# Nanobody variants against a Halanaerobium UPF0122 protein

The target is the UPF0122 protein DER71_101219 from Halanaerobium. Its binding site is a helical surface on which leucines and aromatic residues lie among charged and polar side chains. The binder is a nanobody (VHH). All structures and binding outcomes described here are computed predictions rather than measurements.

Target sequence: MLNKTLKISMLFDFYGNLLTKKQQSIVESYFYNDLSLAEIAENIGISRQGVYDHLQRSEKSLEEYEEKLGLVKKYKDLRNNINQLEEILRNDEMLNNNNREEVMDKLEYIKSIL

Starting nanobody: QVQLQESGGGLVQAGGSLRLSCAASGYTVSSRLNGWYRQAPGKEREFVAAISHDGNTFYADSVKGRFTISRDNAKNTVYLQMNSLKPEDTAVYYCAAISPLSRSGKNYWGQGTQVTVSS

Numbering runs sequentially along each chain and follows no antibody scheme. In the starting design, the nanobody's CDR2 lies against target E64, Y65, K68, L69 and K74, while CDR1 meets target L69 and L71. The framework contacts target N17, L18 and K21, and CDR3 reaches target D13 and F14.

Every edit is in the binder. Each candidate is made from, and compared with, the best design so far, called the reference.

## CDR2 along the leucine and lysine patch, and the neighboring CDR3

The first candidate combines N56R with L101Y and is predicted to bind far worse. In the reference, binder N56 hydrogen bonds to the backbone of target K68, and binder L101 only grazes target D13 and F14. The candidate cannot be placed reliably on the target, so its contacts offer no explanation, and neither edit can be singled out.

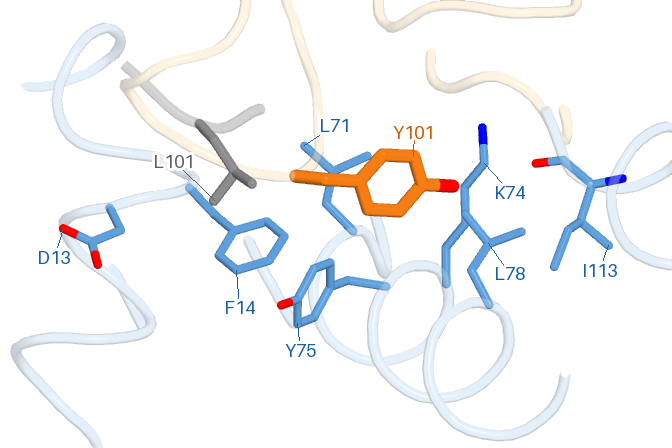
L101Y is laid onto the earlier design's pose near target D13, F14 and Y75, with the old side chain in gray, the new one in orange and target residues in blue. Each close-up shows one of several predicted models, with close polar atoms joined by dashes; the discussion ignores those that don't recur across predictions.

H53P, in CDR2, is computed to be strongly unfavorable. The histidine rests against target K74, whereas the proline variant has no dependable pose. Proline removes the imidazole ring and restricts the backbone, either of which might unsettle the loop in this background.

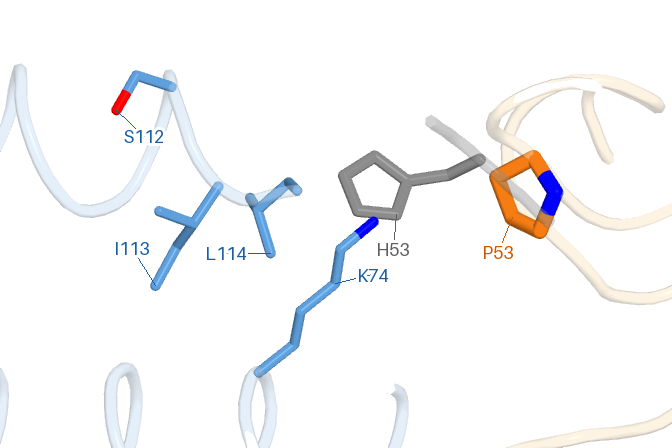
H53P is shown with target K74, S112, I113 and L114.

With N56D, predicted affinity decreases sharply, and the pose is again uncertain. Aspartate resembles asparagine in shape, but its side chain cannot donate a hydrogen bond. The starting design may therefore depend on the bond from binder N56 to the backbone of target K68.

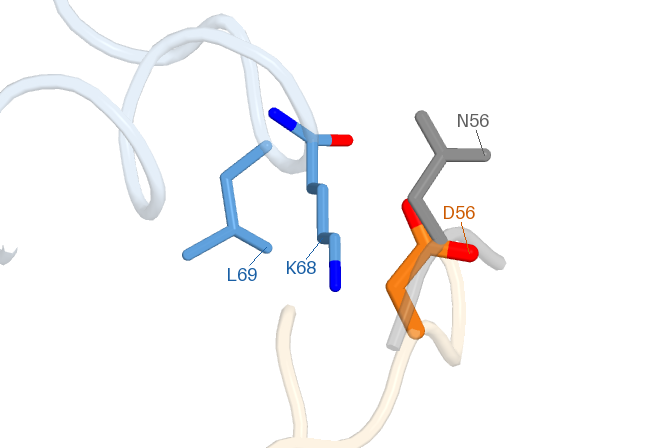
N56D is shown beside target K68 and L69.

The pair H53M and P100I is predicted to bind worse, so the starting design remains the reference. The edits replace the binder residues that lie against target K74 and F14, respectively. With no trustworthy pose, the loss cannot be traced to either contact.

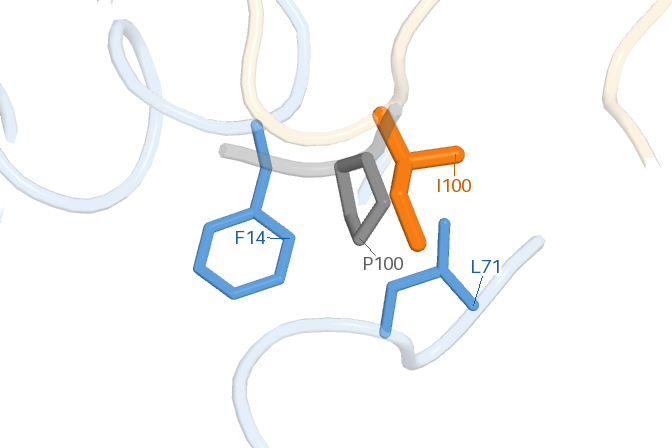
P100I is shown with target F14 and L71.

F58V is computed to be favorable and is carried forward. The phenylalanine in CDR2 spans target E64, Y65, K68 and L69, and the smaller valine keeps all but E64. That glutamate now forms a salt bridge with binder framework residue K64, while binder S102 gains hydrogen bonds to the backbone of target D13 and G16. Valine plausibly preserves the hydrophobic packing while leaving room for the charge pair.

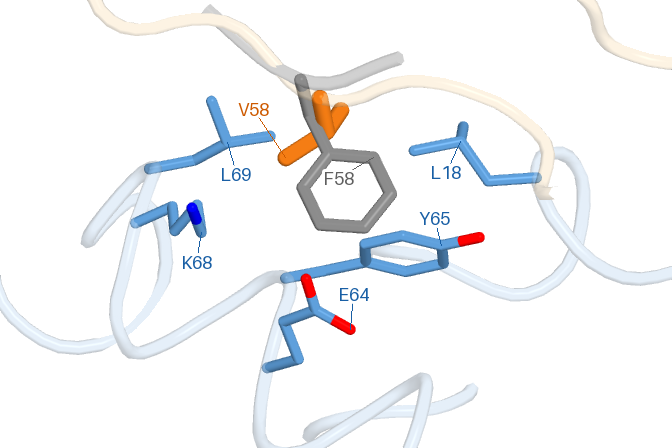
F58V is shown among target L18, E64, Y65, K68 and L69.

H53P, now made alongside V58, is predicted to bind better and joins the reference. The histidine both packs against and hydrogen bonds to target K74, whereas proline only brushes target L71. Binder N56 gains packing against target L69, but binder S102 loses its bond to target G16, and binder R103 its salt bridge to target D13. These contacts do not explain the gain, which may reflect a stiffer loop. The same edit is strongly unfavorable with F58 in place, so its effect depends on binder position 58.

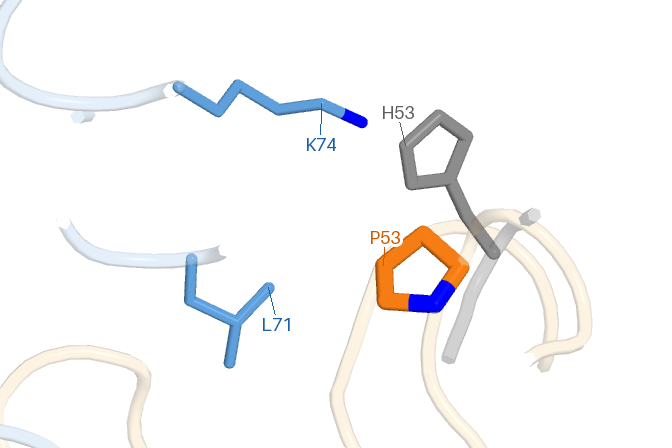
H53P is shown with target L71 and K74.

N56E with P100R leaves predicted affinity about the same, and neither edit is kept. Binder E56 lies against target K68 and L69 without the former backbone hydrogen bond, so neither that bond nor a neutral side chain appears essential in this background. Binder R100 packs against target F14 and Y75, where proline only skims target D13 and F14. Lost contacts from binder L101 to target F14 and from binder S102 to target N17 may offset this.

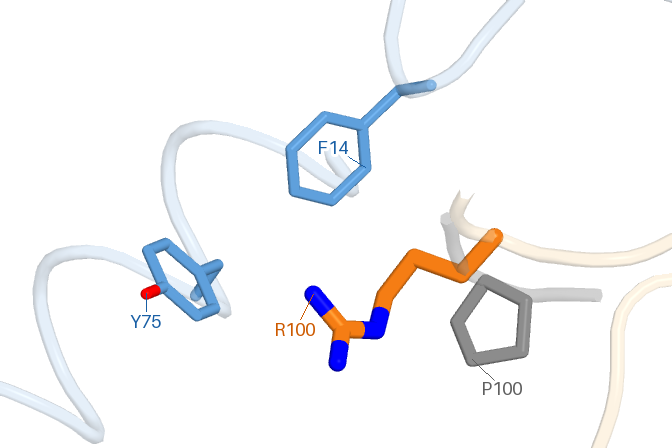
P100R is shown with target F14 and Y75.

S52T is computed to be unfavorable. The serine in CDR2 makes only marginal contact with target L69 and L71, while threonine packs against L69. Added contact thus brings no benefit here, perhaps because a branched side chain crowds the loop against the target.

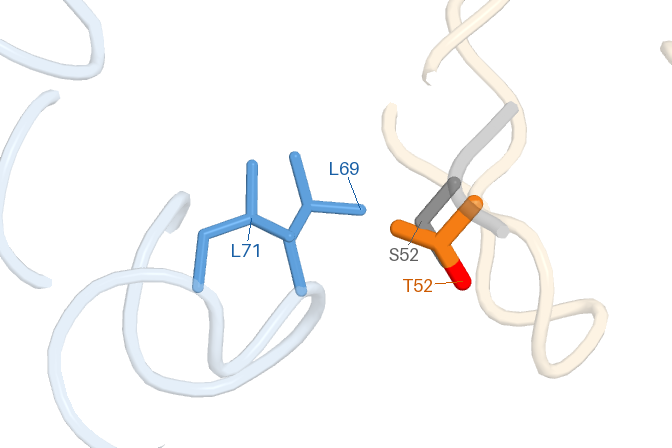
S52T is shown next to target L69 and L71.

## CDR3 around target D13, and CDR2 near target L69

When N56G and S102Y are made together, predicted affinity increases, and both are carried forward. Glycine gives up the hydrogen bond to target K68 and most of the contact with target L69. In CDR3, serine bonds to the backbones of target D13 and F14 and touches target N17. Tyrosine keeps the backbone bond to D13, spreads across target F12, D13, G16, N17, Q24, E28 and Y32, and hydrogen bonds to E28.

Binder S99 also gains a backbone hydrogen bond to target N17, while binder R103 loses a salt bridge to target E28. An aromatic ring with a polar tip seems well suited to this mixed surface, although the contributions of the two edits are not separated.

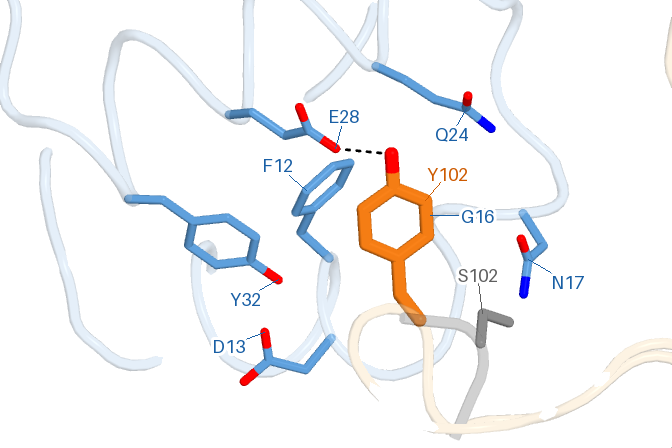
S102Y is shown with target F12, D13, G16, N17, Q24, E28 and Y32.

The candidate carrying S52R and R103M is predicted to bind far worse. Binder R52 retains the packing against target L69 and adds a hydrogen bond to its backbone, but binder M103 loses the arginine's hydrogen bond and packing with target Y32. The nanobody shifts, and the salt bridge between binder D54 and target K74 breaks. Crowding at position 52 would agree with the threonine result, though the second edit may contribute.

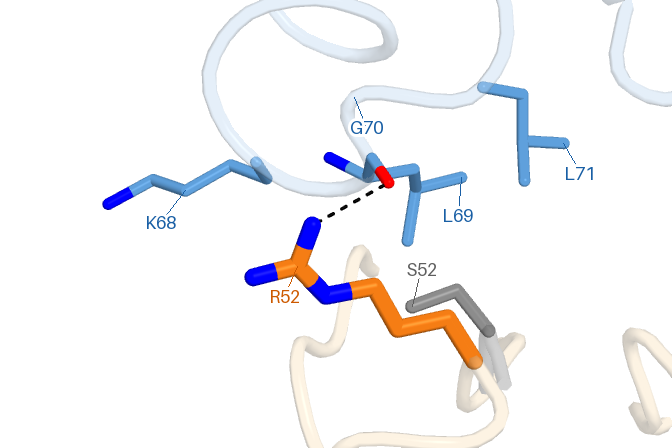
S52R is shown alongside target K68, L69, G70 and L71.

Y102H with N107D is computed to be roughly neutral, and the reference stands. Histidine trades the broad footprint of tyrosine for packing and hydrogen bonds with target D13, plus a bond to the backbone of target L114. Binder D107 hydrogen bonds to target N17, as the asparagine does. Binder L101 picks up target F12 and a backbone bond to target D13, suggesting that adjacent CDR3 residues can compensate for one another.

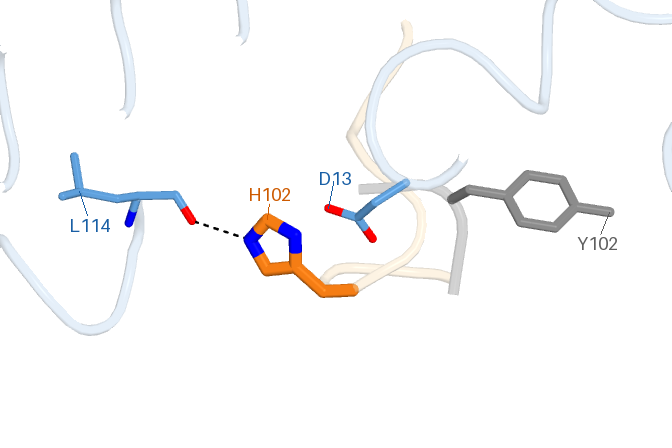
Y102H is shown with target D13 and L114, with the old binder laid onto the new pose.

L101I makes little difference to predicted binding and is not retained. The leucine scarcely reaches target D13, whereas isoleucine packs against target F12, D13 and G16 and pairs with the D13 backbone. Binder Y102, however, loses target F12, G16 and N17, so contact appears to be largely redistributed within the loop.

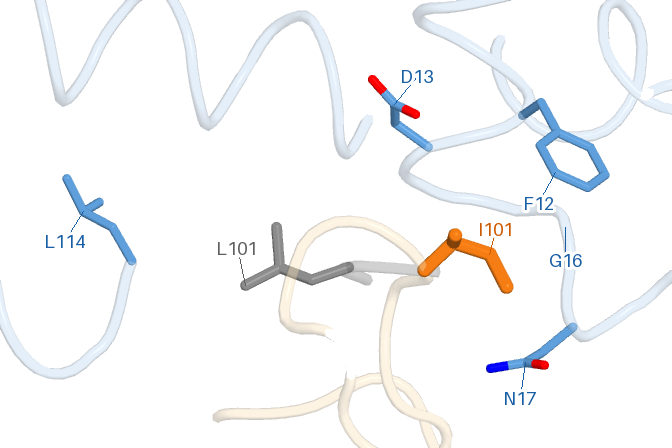
L101I is shown among target F12, D13, G16, N17 and L114.

## Loop contacts at target K74, L18, Y32 and F14

With D54G and I98S, predicted affinity decreases. Glycine removes the CDR2 salt bridge to target K74, and serine removes the CDR3 packing against target L18. The pose moves, and binder S99 and Y102 lose their backbone hydrogen bonds to target N17 and D13, respectively. The charge pair, the hydrophobic contact or both may help hold the nanobody in position.

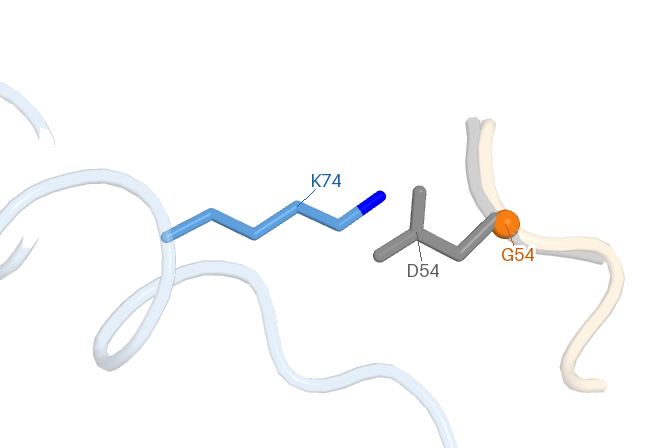
D54G is shown with target K74.

S52K together with D54P is computed to be unfavorable. Where serine contacts target L69, binder K52 lies against target L71 and brings its positive charge near target K74. Proline meanwhile abolishes the salt bridge to that lysine, and the nanobody shifts. Exchanging attraction for repulsion is a plausible cause, as is the added bulk at position 52.

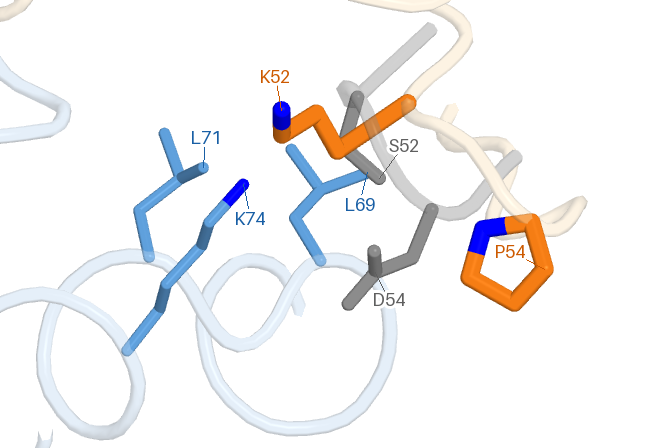
S52K and D54P are shown with target L69, L71 and K74.

R103V is predicted to bind about as well as the reference and is not adopted. The arginine's hydrogen bond and packing with target Y32 disappear, and valine makes no stable contact in their place. Binder L101 takes over target F12 from binder Y102. The arginine seems dispensable here, which points toward S52R as the more damaging edit in its pairing with R103M.

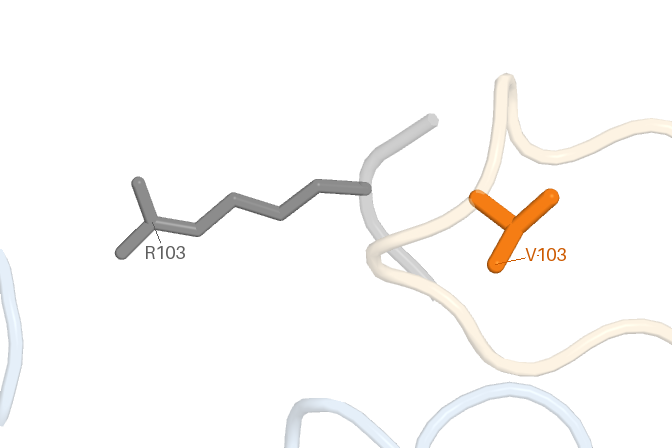
R103V is shown with the old binder laid onto the new pose and no target residue close enough to draw.

T57Q with P100F leaves predicted affinity essentially unchanged, and the reference is retained. Binder position 57 only grazes target K68 and L69 with either side chain. Binder F100 keeps the proline's contact with target F14 and extends to target L71, but the extra hydrophobic contact yields no evident advantage in this pair.

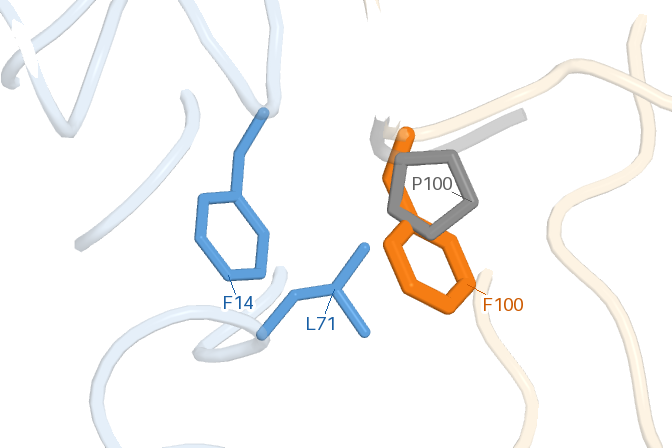
P100F is shown beside target F14 and L71.

## The interface as a whole

The best design overall carries F58V, H53P, N56G and S102Y. It is predicted to bind far better than the starting nanobody, and its interface is modelled with confidence.

Final nanobody: QVQLQESGGGLVQAGGSLRLSCAASGYTVSSRLNGWYRQAPGKEREFVAAISPDGGTVYADSVKGRFTISRDNAKNTVYLQMNSLKPEDTAVYYCAAISPLYRSGKNYWGQGTQVTVSS

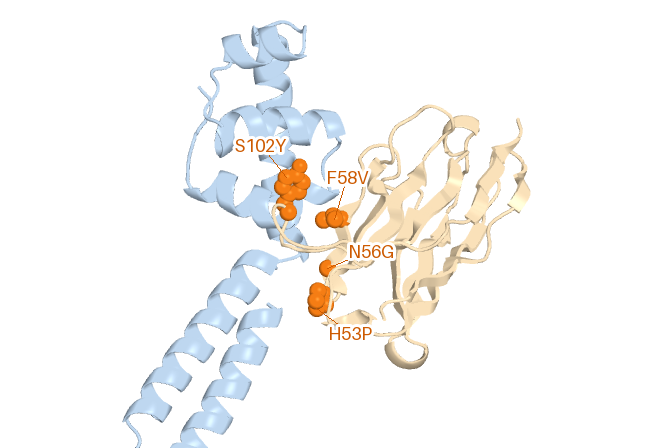
The final complex is shown with the target in pale blue, the binder in pale orange and the side chains that differ from the start as orange spheres.

The predictions favor a compact CDR2 against target Y65, K68, L69 and L71. This means valine at binder position 58, serine at 52, and proline at 53 provided that V58 is present. Acidic binder D54 and basic binder K64 complement target K74 and E64. Hydrophobic binder L33 covers target L71, and binder F47 and I98 cover target L18, while binder Y37, S99 and N107 hydrogen bond to target N17.

In CDR3, the predictions favor a backbone hydrogen bond to target D13 and coverage of the surface around it. Tyrosine at binder position 102, introduced with glycine at 56, supplies both, although histidine paired with D107 does about as well. Binder positions 100, 101 and 103 accept some substitutions without predicted gain. The changes to avoid are larger side chains at binder position 52, particularly positive ones near target K74, and combinations that remove the binder's D54 salt bridge, with or without its I98 packing.